The target was purine nucleoside phosphorylase from a Bacteroidales bacterium, possibly a single domain of the protein.

Target sequence: MLLKYEILGAMIFDNSKSIPYAQFEILKPFEGKITHFVTTRNESLPPSTQNFFTIGLNGIVDNDIVLRNRRLLAEQMGFKSDSYVFASQIHSNKVAVVKNEDRGKGAFERSSYLCDIDAMITNIKGVCIVTQAADCVPILFYDPAKSVIGAAHAGWKGTVYKIPLEVVRAMSSEFGSNPKDILVGVGPSIGSCCYEVGNEVVELVKEAFGNIRELILNNNKFSKPVFDLWEANKQSLLECGIGEKNIEIASLCTKCHNRFFFSARAGDKGRFGAGIMMK

The starting design was a 71-residue helical minibinder: MPSEEEREARKRRLQKRAERAYRLKERFAKMYIEVGKNFKDPEEKERAQRKLMEQFLEAKQERRKVRREIR

Predicted structure:
């Protein structure tokens, strides 16, 4: 009962096709202009297939399985595998502008990743920029006024380095986006219900955000404080001028909802993806 | 304390409100896109798109509010 409500929070789950996926309510009505998705571990597959619909090409899961999953996902979402762009995701705040010649980077092999980047923006049609996660925060951006999309990977480091602010600044400087026009989806990720952090992280959050009353919380379940990644990323978005109504937070903890989403803290090797493409 | 019948009737009314808000949200987004395609005057286009975006976000917020009340 409670799990259904948490899954149905701000996101729309679509189980009508062979690959279940989720979408942000704030982005779905623009489906005539964009395609976007958040993948799941595909709980509904037959028992013999386990929970391994991973899209993470990480050398741990058989590459052929990952490439097949990526191909099936692209076909279902209406594009080809060579339209993907993946980044190496090094826990930075670096943002890349994806150009037409970047099409297909990281799609088939790790050696062709867009290197040393944790966020991507583009105004190129037919390019699906994808960020990968298992507890870290995937964030999707859409500016319908300027026809610009973005995708970011925000772990605790990227959150402390305020990667959402860097994305919005890049959208403005590169494409003339007005922050008031940008719609943002903050995807499934580890919640403050589960995300214990050490004192080193607490000190860095203090340095980055100053007032941590809403960010570093005590949870009677744990002896260490917890870090609210969702609230921290929201504060960075508000800081750069994104309207609060423009921000949709999925509010789905990946560890609590591990039957739907991979969680590194739960020991998973797989990764789910959050992707967006202009049509 | 409201009866089970009253709770179920309230839930049905809230579900209809949520569905209406969802449909309005979709309609305003489609209208936003159409204005972007068809309006020639940049100032007029921007004003129309701003209004439609506000209506879109308001409909989305109404849907969220109603769904919380159902819980």
């Amino acid at each position: 009962m409670l799990l259904k409500y948490e899954i149905l929070g701000a996101m729309i789950f679509d189980n009508s096709k062979s690959i279940p996926y989720a979408q942000f309510e704030i982005l779905k009505p623009f489906e005539g202009k964009i395609t976007h998705f958040v993948t799941t571990r595909n709980e509904s597959l037959p028992p013999s297939t386990q929970n391994f619909f991973t899209i993470g090409l990480n050398g741990i899961v058989d590459n052929d399985i990952v490439l097949r999953n990526r191909r099936l996902l692209a076909e279902q979402m209406g594009f080809k595998s060579d339209s993907y762009v993946f980044a190496s995701q090094i826990h930075s705040n670096k943002v890349a502008v994806v150009k037409n010649e970047d099409r297909g980077k990281g799609a088939f092999e790790r050696s062709s990743y867009l290197c040393d980047i944790d966020a991507m923006i583009t105004n190129i049609k037919g390019v699906c920029i994808v960020t990968q996660a298992a507890d870290c925060v995937p964030i999707l951006f859409y500016d319908p006024a300027k026809s610009v999309i973005g995708a970011a990977h925000a772990g605790w480091k990227g959150t402390v380095y305020k990667i959402p602010l860097e994305v919005v600044r890049a959208m403005s400087s590169e494409f003339g986006s007005n922050p008031k026009d940008i719609l943002v989806g903050v995807g499934p990720s580890i919640g403050s219900c589960c995300y214990e952090v050490g004192n080193e992280v607490v000190e860095l959050v203090k340095e980055a955000f100053g007032n941590i009353r809403e960010l570093i919380l005590n949870n009677n379940k744990f002896s260490k404080p917890v870090f609210d990644l969702w609230e921290a990323n929201k504060q960075s978005l508000l800081e750069c001028g994104i309207g609060e109504k423009n921000i949709e937070i999925a509010s789905l903890c990946t560890k609590c909802h591990n039957r739907f989403f991979f969680s590194a803290r739960a020991g998973d090797k797989g990764r789910f993806g959050a992707g967006i493409m202009m049509k | 304390m409201p009866s089970e019948e009253e709770r179920e009737a309230r839930k049905r009314r809230l579900q209809k409100r949520a569905e209406r808000a969802y449909r309005l949200k979709e309609r305003f987004a489609k209208m936003y896109i159409e204005v972007g395609k068809n309006f020639k005057d940049p100032e007029e286009k921007e004003r129309a798109q701003r209004k439609l975006m506000e209506q879109f976000l308001e409909a989305k917020q109404e849907r969220r509010k109603v769904r919380r009340e159902i819980r």

The site on the target took in a loop stretch from E25 to K33, the nearby P144, A145, D181 and L183, and the segment from K245 to E248. The binder faced it with helices 1 and 2. Each mutant was made from the current lead, initially the starting design, and compared with it. All structures and binding outcomes here were computed, and none was measured.

## Y22→A

Y22, on binder helix 1, only grazed the target's I12 and K28. The mutation Y22→A was predicted to loosen the binder's grip sharply. The mutant had no reliable docked position and was dropped. Such light contacts did not explain so large a loss, though the ring may have helped support the binder's own structure.

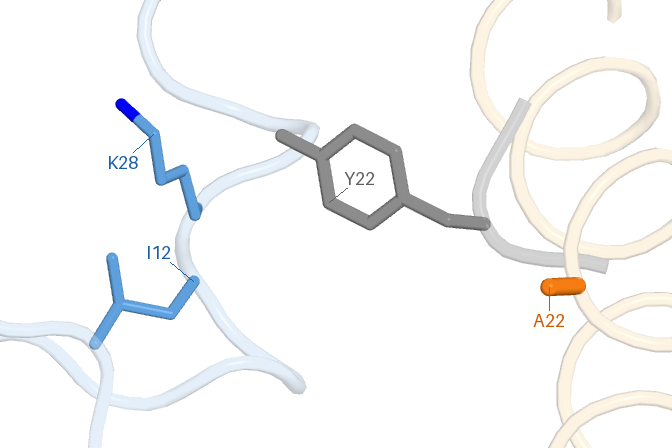
Y22→A beside target I12 and K28, with the old side chain in gray, the new one in orange and target residues in blue. Throughout, dashed lines are the polar contacts of just the one model drawn; the text goes by what most predictions agree on, which may be fewer bonds.

## E26→R

E26, on binder helix 1, rested against the target's P29. Probably, E26→R left the binder binding much less tightly. It docked in a different orientation, with the arginine just brushing target E207. The longer, oppositely charged side chain may have been incompatible with the original arrangement, and the lead was unchanged.

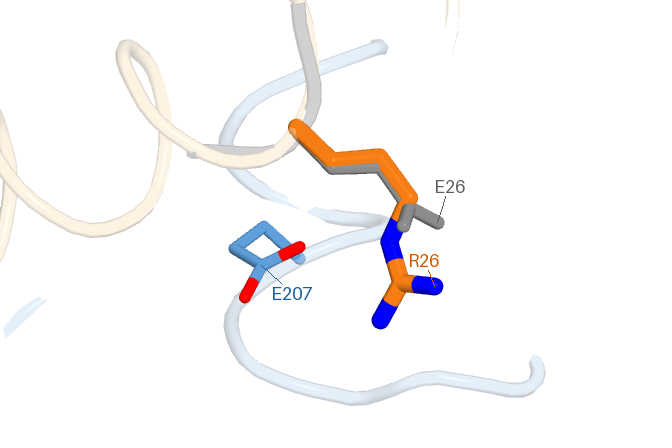
E26→R near target E207, with the old binder laid onto the new pose.

## E26→Q

This mutant replaced the same binder glutamate, next to target P29, with an uncharged residue of similar shape. There was reason to expect that E26→Q made binding far weaker. No convincing complex emerged, and the glutamate stayed. Together with the arginine result, this suggested that the negative charge mattered, although contact with a proline could not explain why.

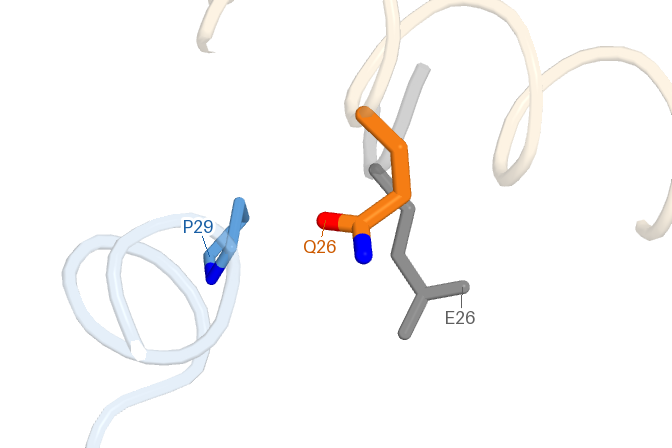
E26→Q beside target P29.

## L57→A

L57, on binder helix 2, lay against the target's K245 and N246. With L57→A, the modelled grip became much looser. The mutant could not be placed with confidence and was set aside. Leucine can cover the hydrocarbon parts of polar residues, and alanine was probably too short to do so.

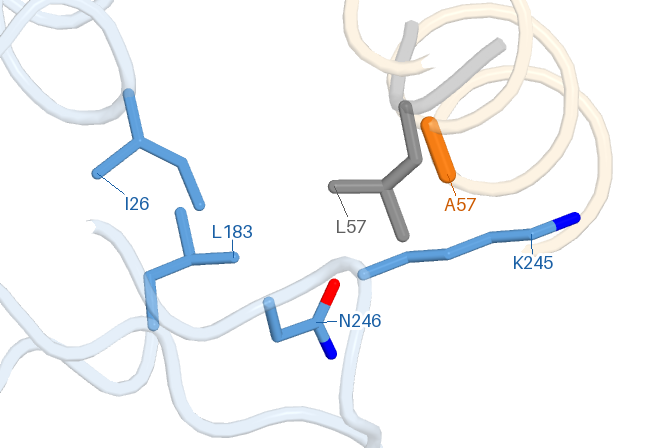
L57→A with target I26, L183, K245 and N246.

## R50→N

R50, on binder helix 2, formed a salt bridge with the target's D181. In all likelihood, R50→N left the binder holding the target far less tightly. Its docking became uncertain, so the arginine was kept. Asparagine has neither the charge nor the reach for that bridge, which may have accounted for the loss.

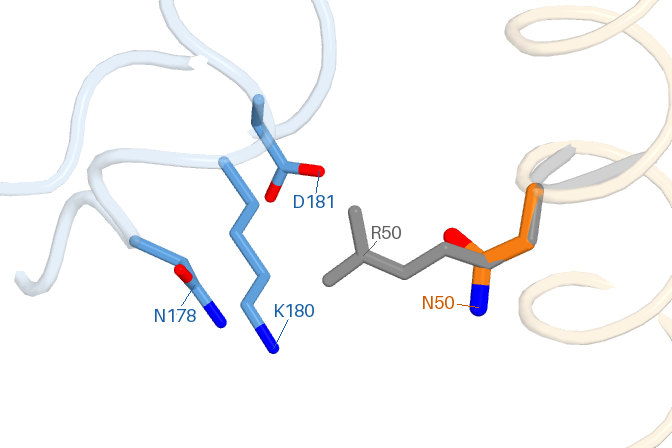
R50→N near target N178, K180 and D181, with the mutant laid onto the earlier design's pose.

## F56→I

F56, on binder helix 2, sat against a hydrophobic patch formed by the target's I26, P29 and F30. The mutation F56→I was expected to make binding much weaker. The mutant found no dependable binding position and was not kept. Isoleucine is also nonpolar, but its shorter, branched side chain probably could not span the patch as the flat ring had.

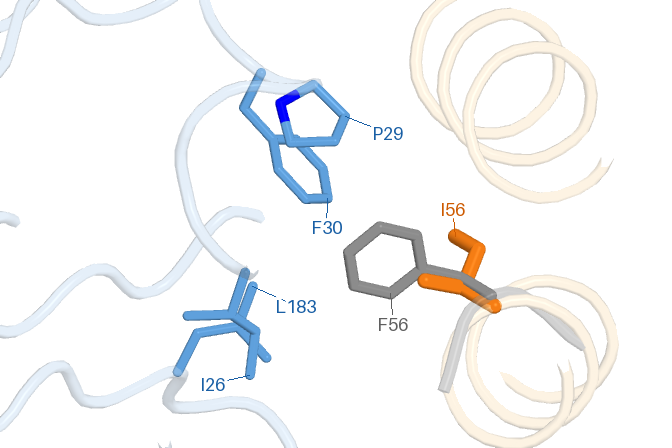
F56→I among target I26, P29, F30 and L183, with the mutant laid onto the earlier design's pose.

## I33→T

I33, on binder helix 1, touched the target's F30 and K33. The binder was altered by I33→T, and its predicted grip loosened. Threonine still met both residues, while binder K60 shifted its packing from target E248 to E25. A smaller, more polar side chain was probably a poorer partner for the phenyl ring and the lysine's hydrocarbon stem. The lead retained isoleucine.

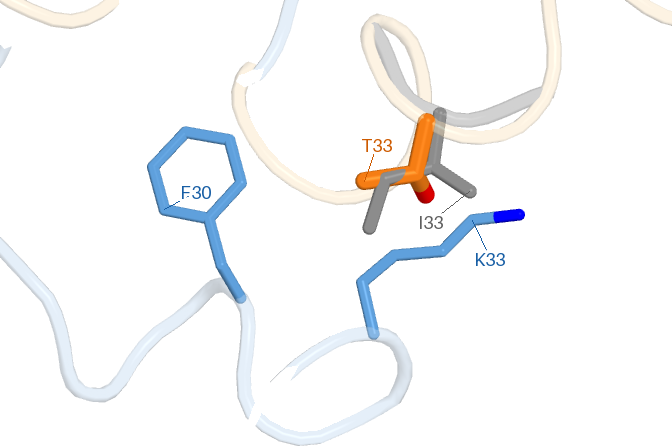
I33→T against target F30 and K33.

## K25→Y

K25, on binder helix 1, hydrogen-bonded to the backbone of target E25 and leaned on target P29. Probably, K25→Y left the binder binding about as tightly as before. Tyrosine kept the proline contact but lost the hydrogen bond, and binder K60 again moved its packing from target E248 to E25. Either the bond was worth little or the ring made up for it. The mutation was not carried forward.

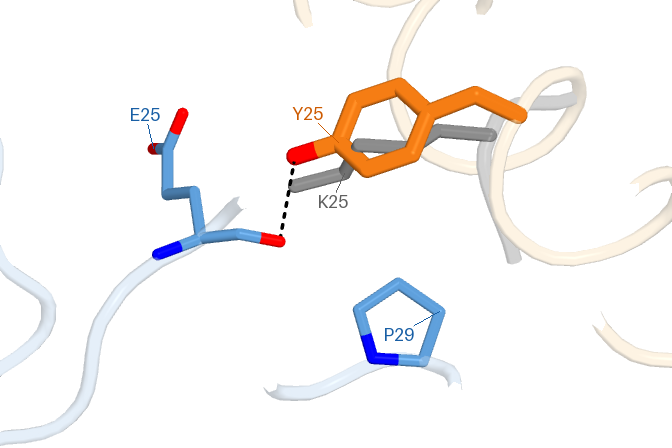
K25→Y beside target E25 and P29.

## Y32→E

Y32, on binder helix 1, lay against the target's P144. There was reason to expect that Y32→E weakened binding greatly. No trustworthy complex was obtained, and the lead stood. Aromatic rings pack well on proline, and a flexible, charged glutamate was probably unable to reproduce that fit.

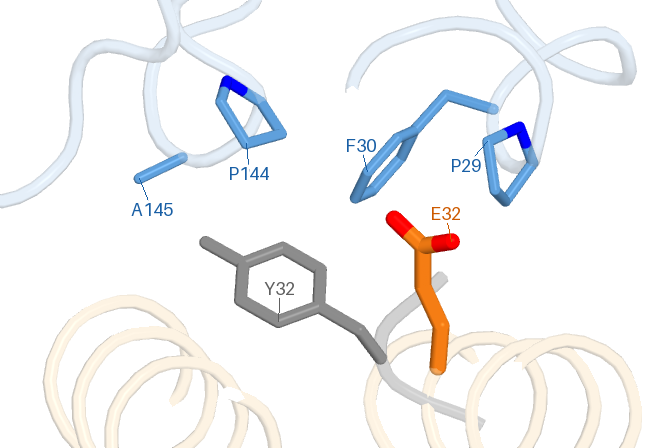
Y32→E near target P29, F30, P144 and A145, with the mutant laid onto the earlier design's pose.

## Y32→W

Here the binder tyrosine on target P144 was exchanged for a larger aromatic residue. With Y32→W, the computed grip loosened drastically. This mutant also lacked a credible docked position and was dropped. Aromatic character alone therefore seemed insufficient. The site may have needed tyrosine's particular size or its hydroxyl, which neither replacement offered.

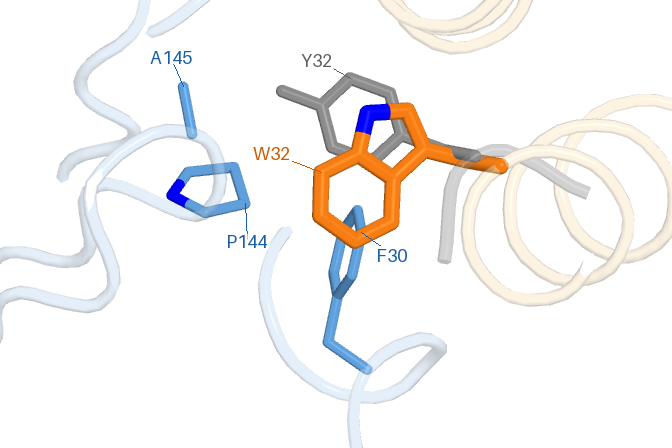
Y32→W with target F30, P144 and A145.

## R63→L

R63, on binder helix 2, made a salt bridge with the target's E25. Probably, R63→L left the binder binding more tightly, and this mutant became the current lead. The leucine made only glancing contact with that glutamate, so the contacts did not explain the gain. Binder R67 had also paired with target E25, which may have made the arginine at 63 redundant.

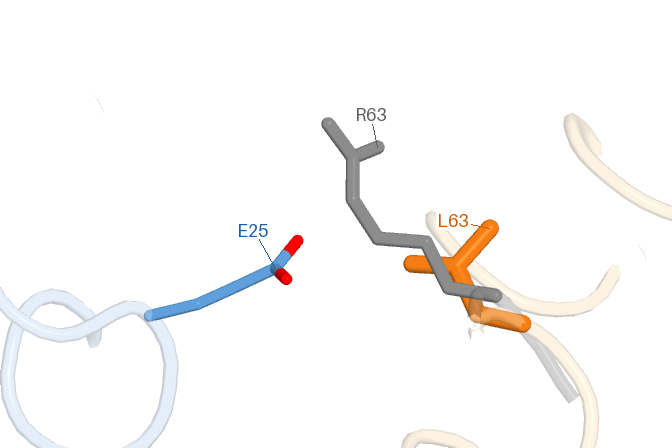
R63→L beside target E25.

## K25→M

In the current lead, binder K25 rested against the target's E25. There was reason to expect that K25→M made binding stronger, and the mutation joined R63→L in the lead.

Methionine settled on target P29, as did binder Y22. Binder K60 left target I26 and formed a salt bridge with target E25, while binder E26 came close to the like-charged target E31. A flexible nonpolar chain may have suited the proline better than lysine or the rigid tyrosine, although tyrosine had been tried on a different lead. The neighbouring rearrangements could also have contributed.

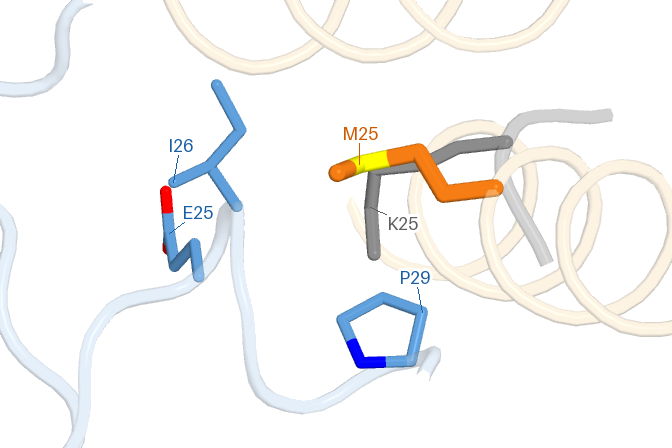
K25→M with target E25, I26 and P29.

## M53→F

M53, on binder helix 2, touched the target's L183. After M53→F, the predicted grip stayed much as it was. The ring reached target D181 as well as L183, and binder F56 also came against L183. The position appeared to accept either large nonpolar residue, with no evident benefit from the added contact. Methionine was retained.

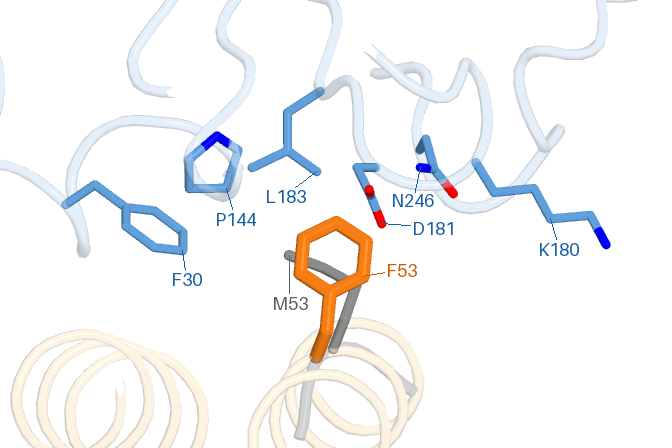
M53→F among target F30, P144, K180, D181, L183 and N246.

## F56→A

Binder F56 still covered the target's I26, P29 and F30 in the current lead. Probably, F56→A left the binder binding less tightly, and it was not adopted.

Alanine made no lasting contact with the target. Binder M53 moved onto target F30, and binder L57 and K60 onto target I26, apparently filling part of the gap. Meanwhile, binder Y22 lost target P29, binder K60 lost its salt bridge to target E25, and binder R64 lost a hydrogen bond to the backbone of target I247. As with isoleucine, a smaller residue seemed unable to replace the ring. The two mutants came from different leads, so the milder predicted loss here did not show that alanine fitted better.

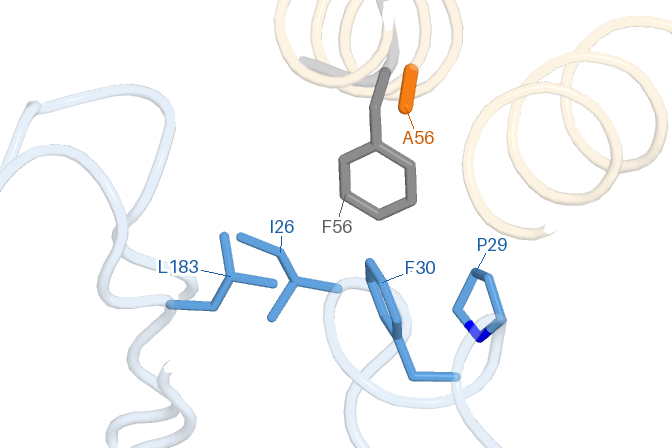
F56→A with target I26, P29, F30 and L183.

## The resulting design

The best design overall was the starting binder with K25→M/R63→L: MPSEEEREARKRRLQKRAERAYRLMERFAKMYIEVGKNFKDPEEKERAQRKLMEQFLEAKQELRKVRREIR

It was predicted to bind far more strongly than the start, and its interface was modelled with confidence.

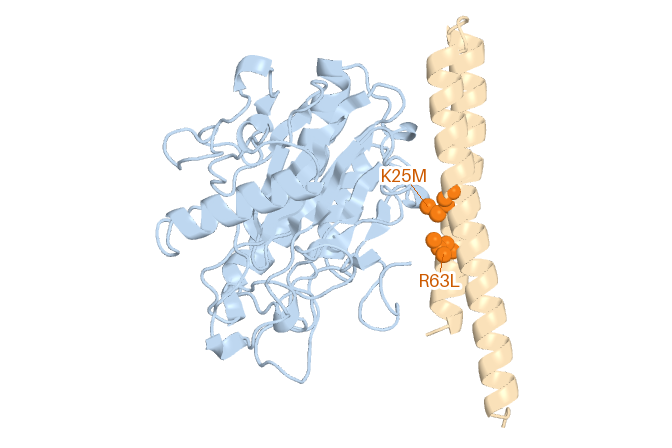
The final complex, with the target in pale blue, the binder in pale orange and the side chains at 25 and 63 as orange spheres.

## What the target wanted

The predictions favored a nonpolar centre over the target's I26, P29 and F30, supplied by binder F56, I33, A29 and M25. Around it, they favored tyrosine at binder 22, leucine at 57 against target K245 and N246, and tyrosine at 32, which in the final model packed on target P144 and A145 and hydrogen-bonded to the A145 backbone. Binder position 53 accepted methionine or phenylalanine over target L183.

At the polar edge, binder K60 paired with target E25 and E248, R67 with E25, and R64 with the I247 backbone, though none of these was mutated. Leucine was preferred to arginine at binder 63. The predictions also favored keeping binder E26, despite the nearby like charge, and R50, although its salt bridge was not among the final contacts.

The changes they disfavored were shrinking binder 22, 56 or 57, making 33 polar, removing the native charge at 26 or 50, and replacing Y32 with either glutamate or the bulkier tryptophan.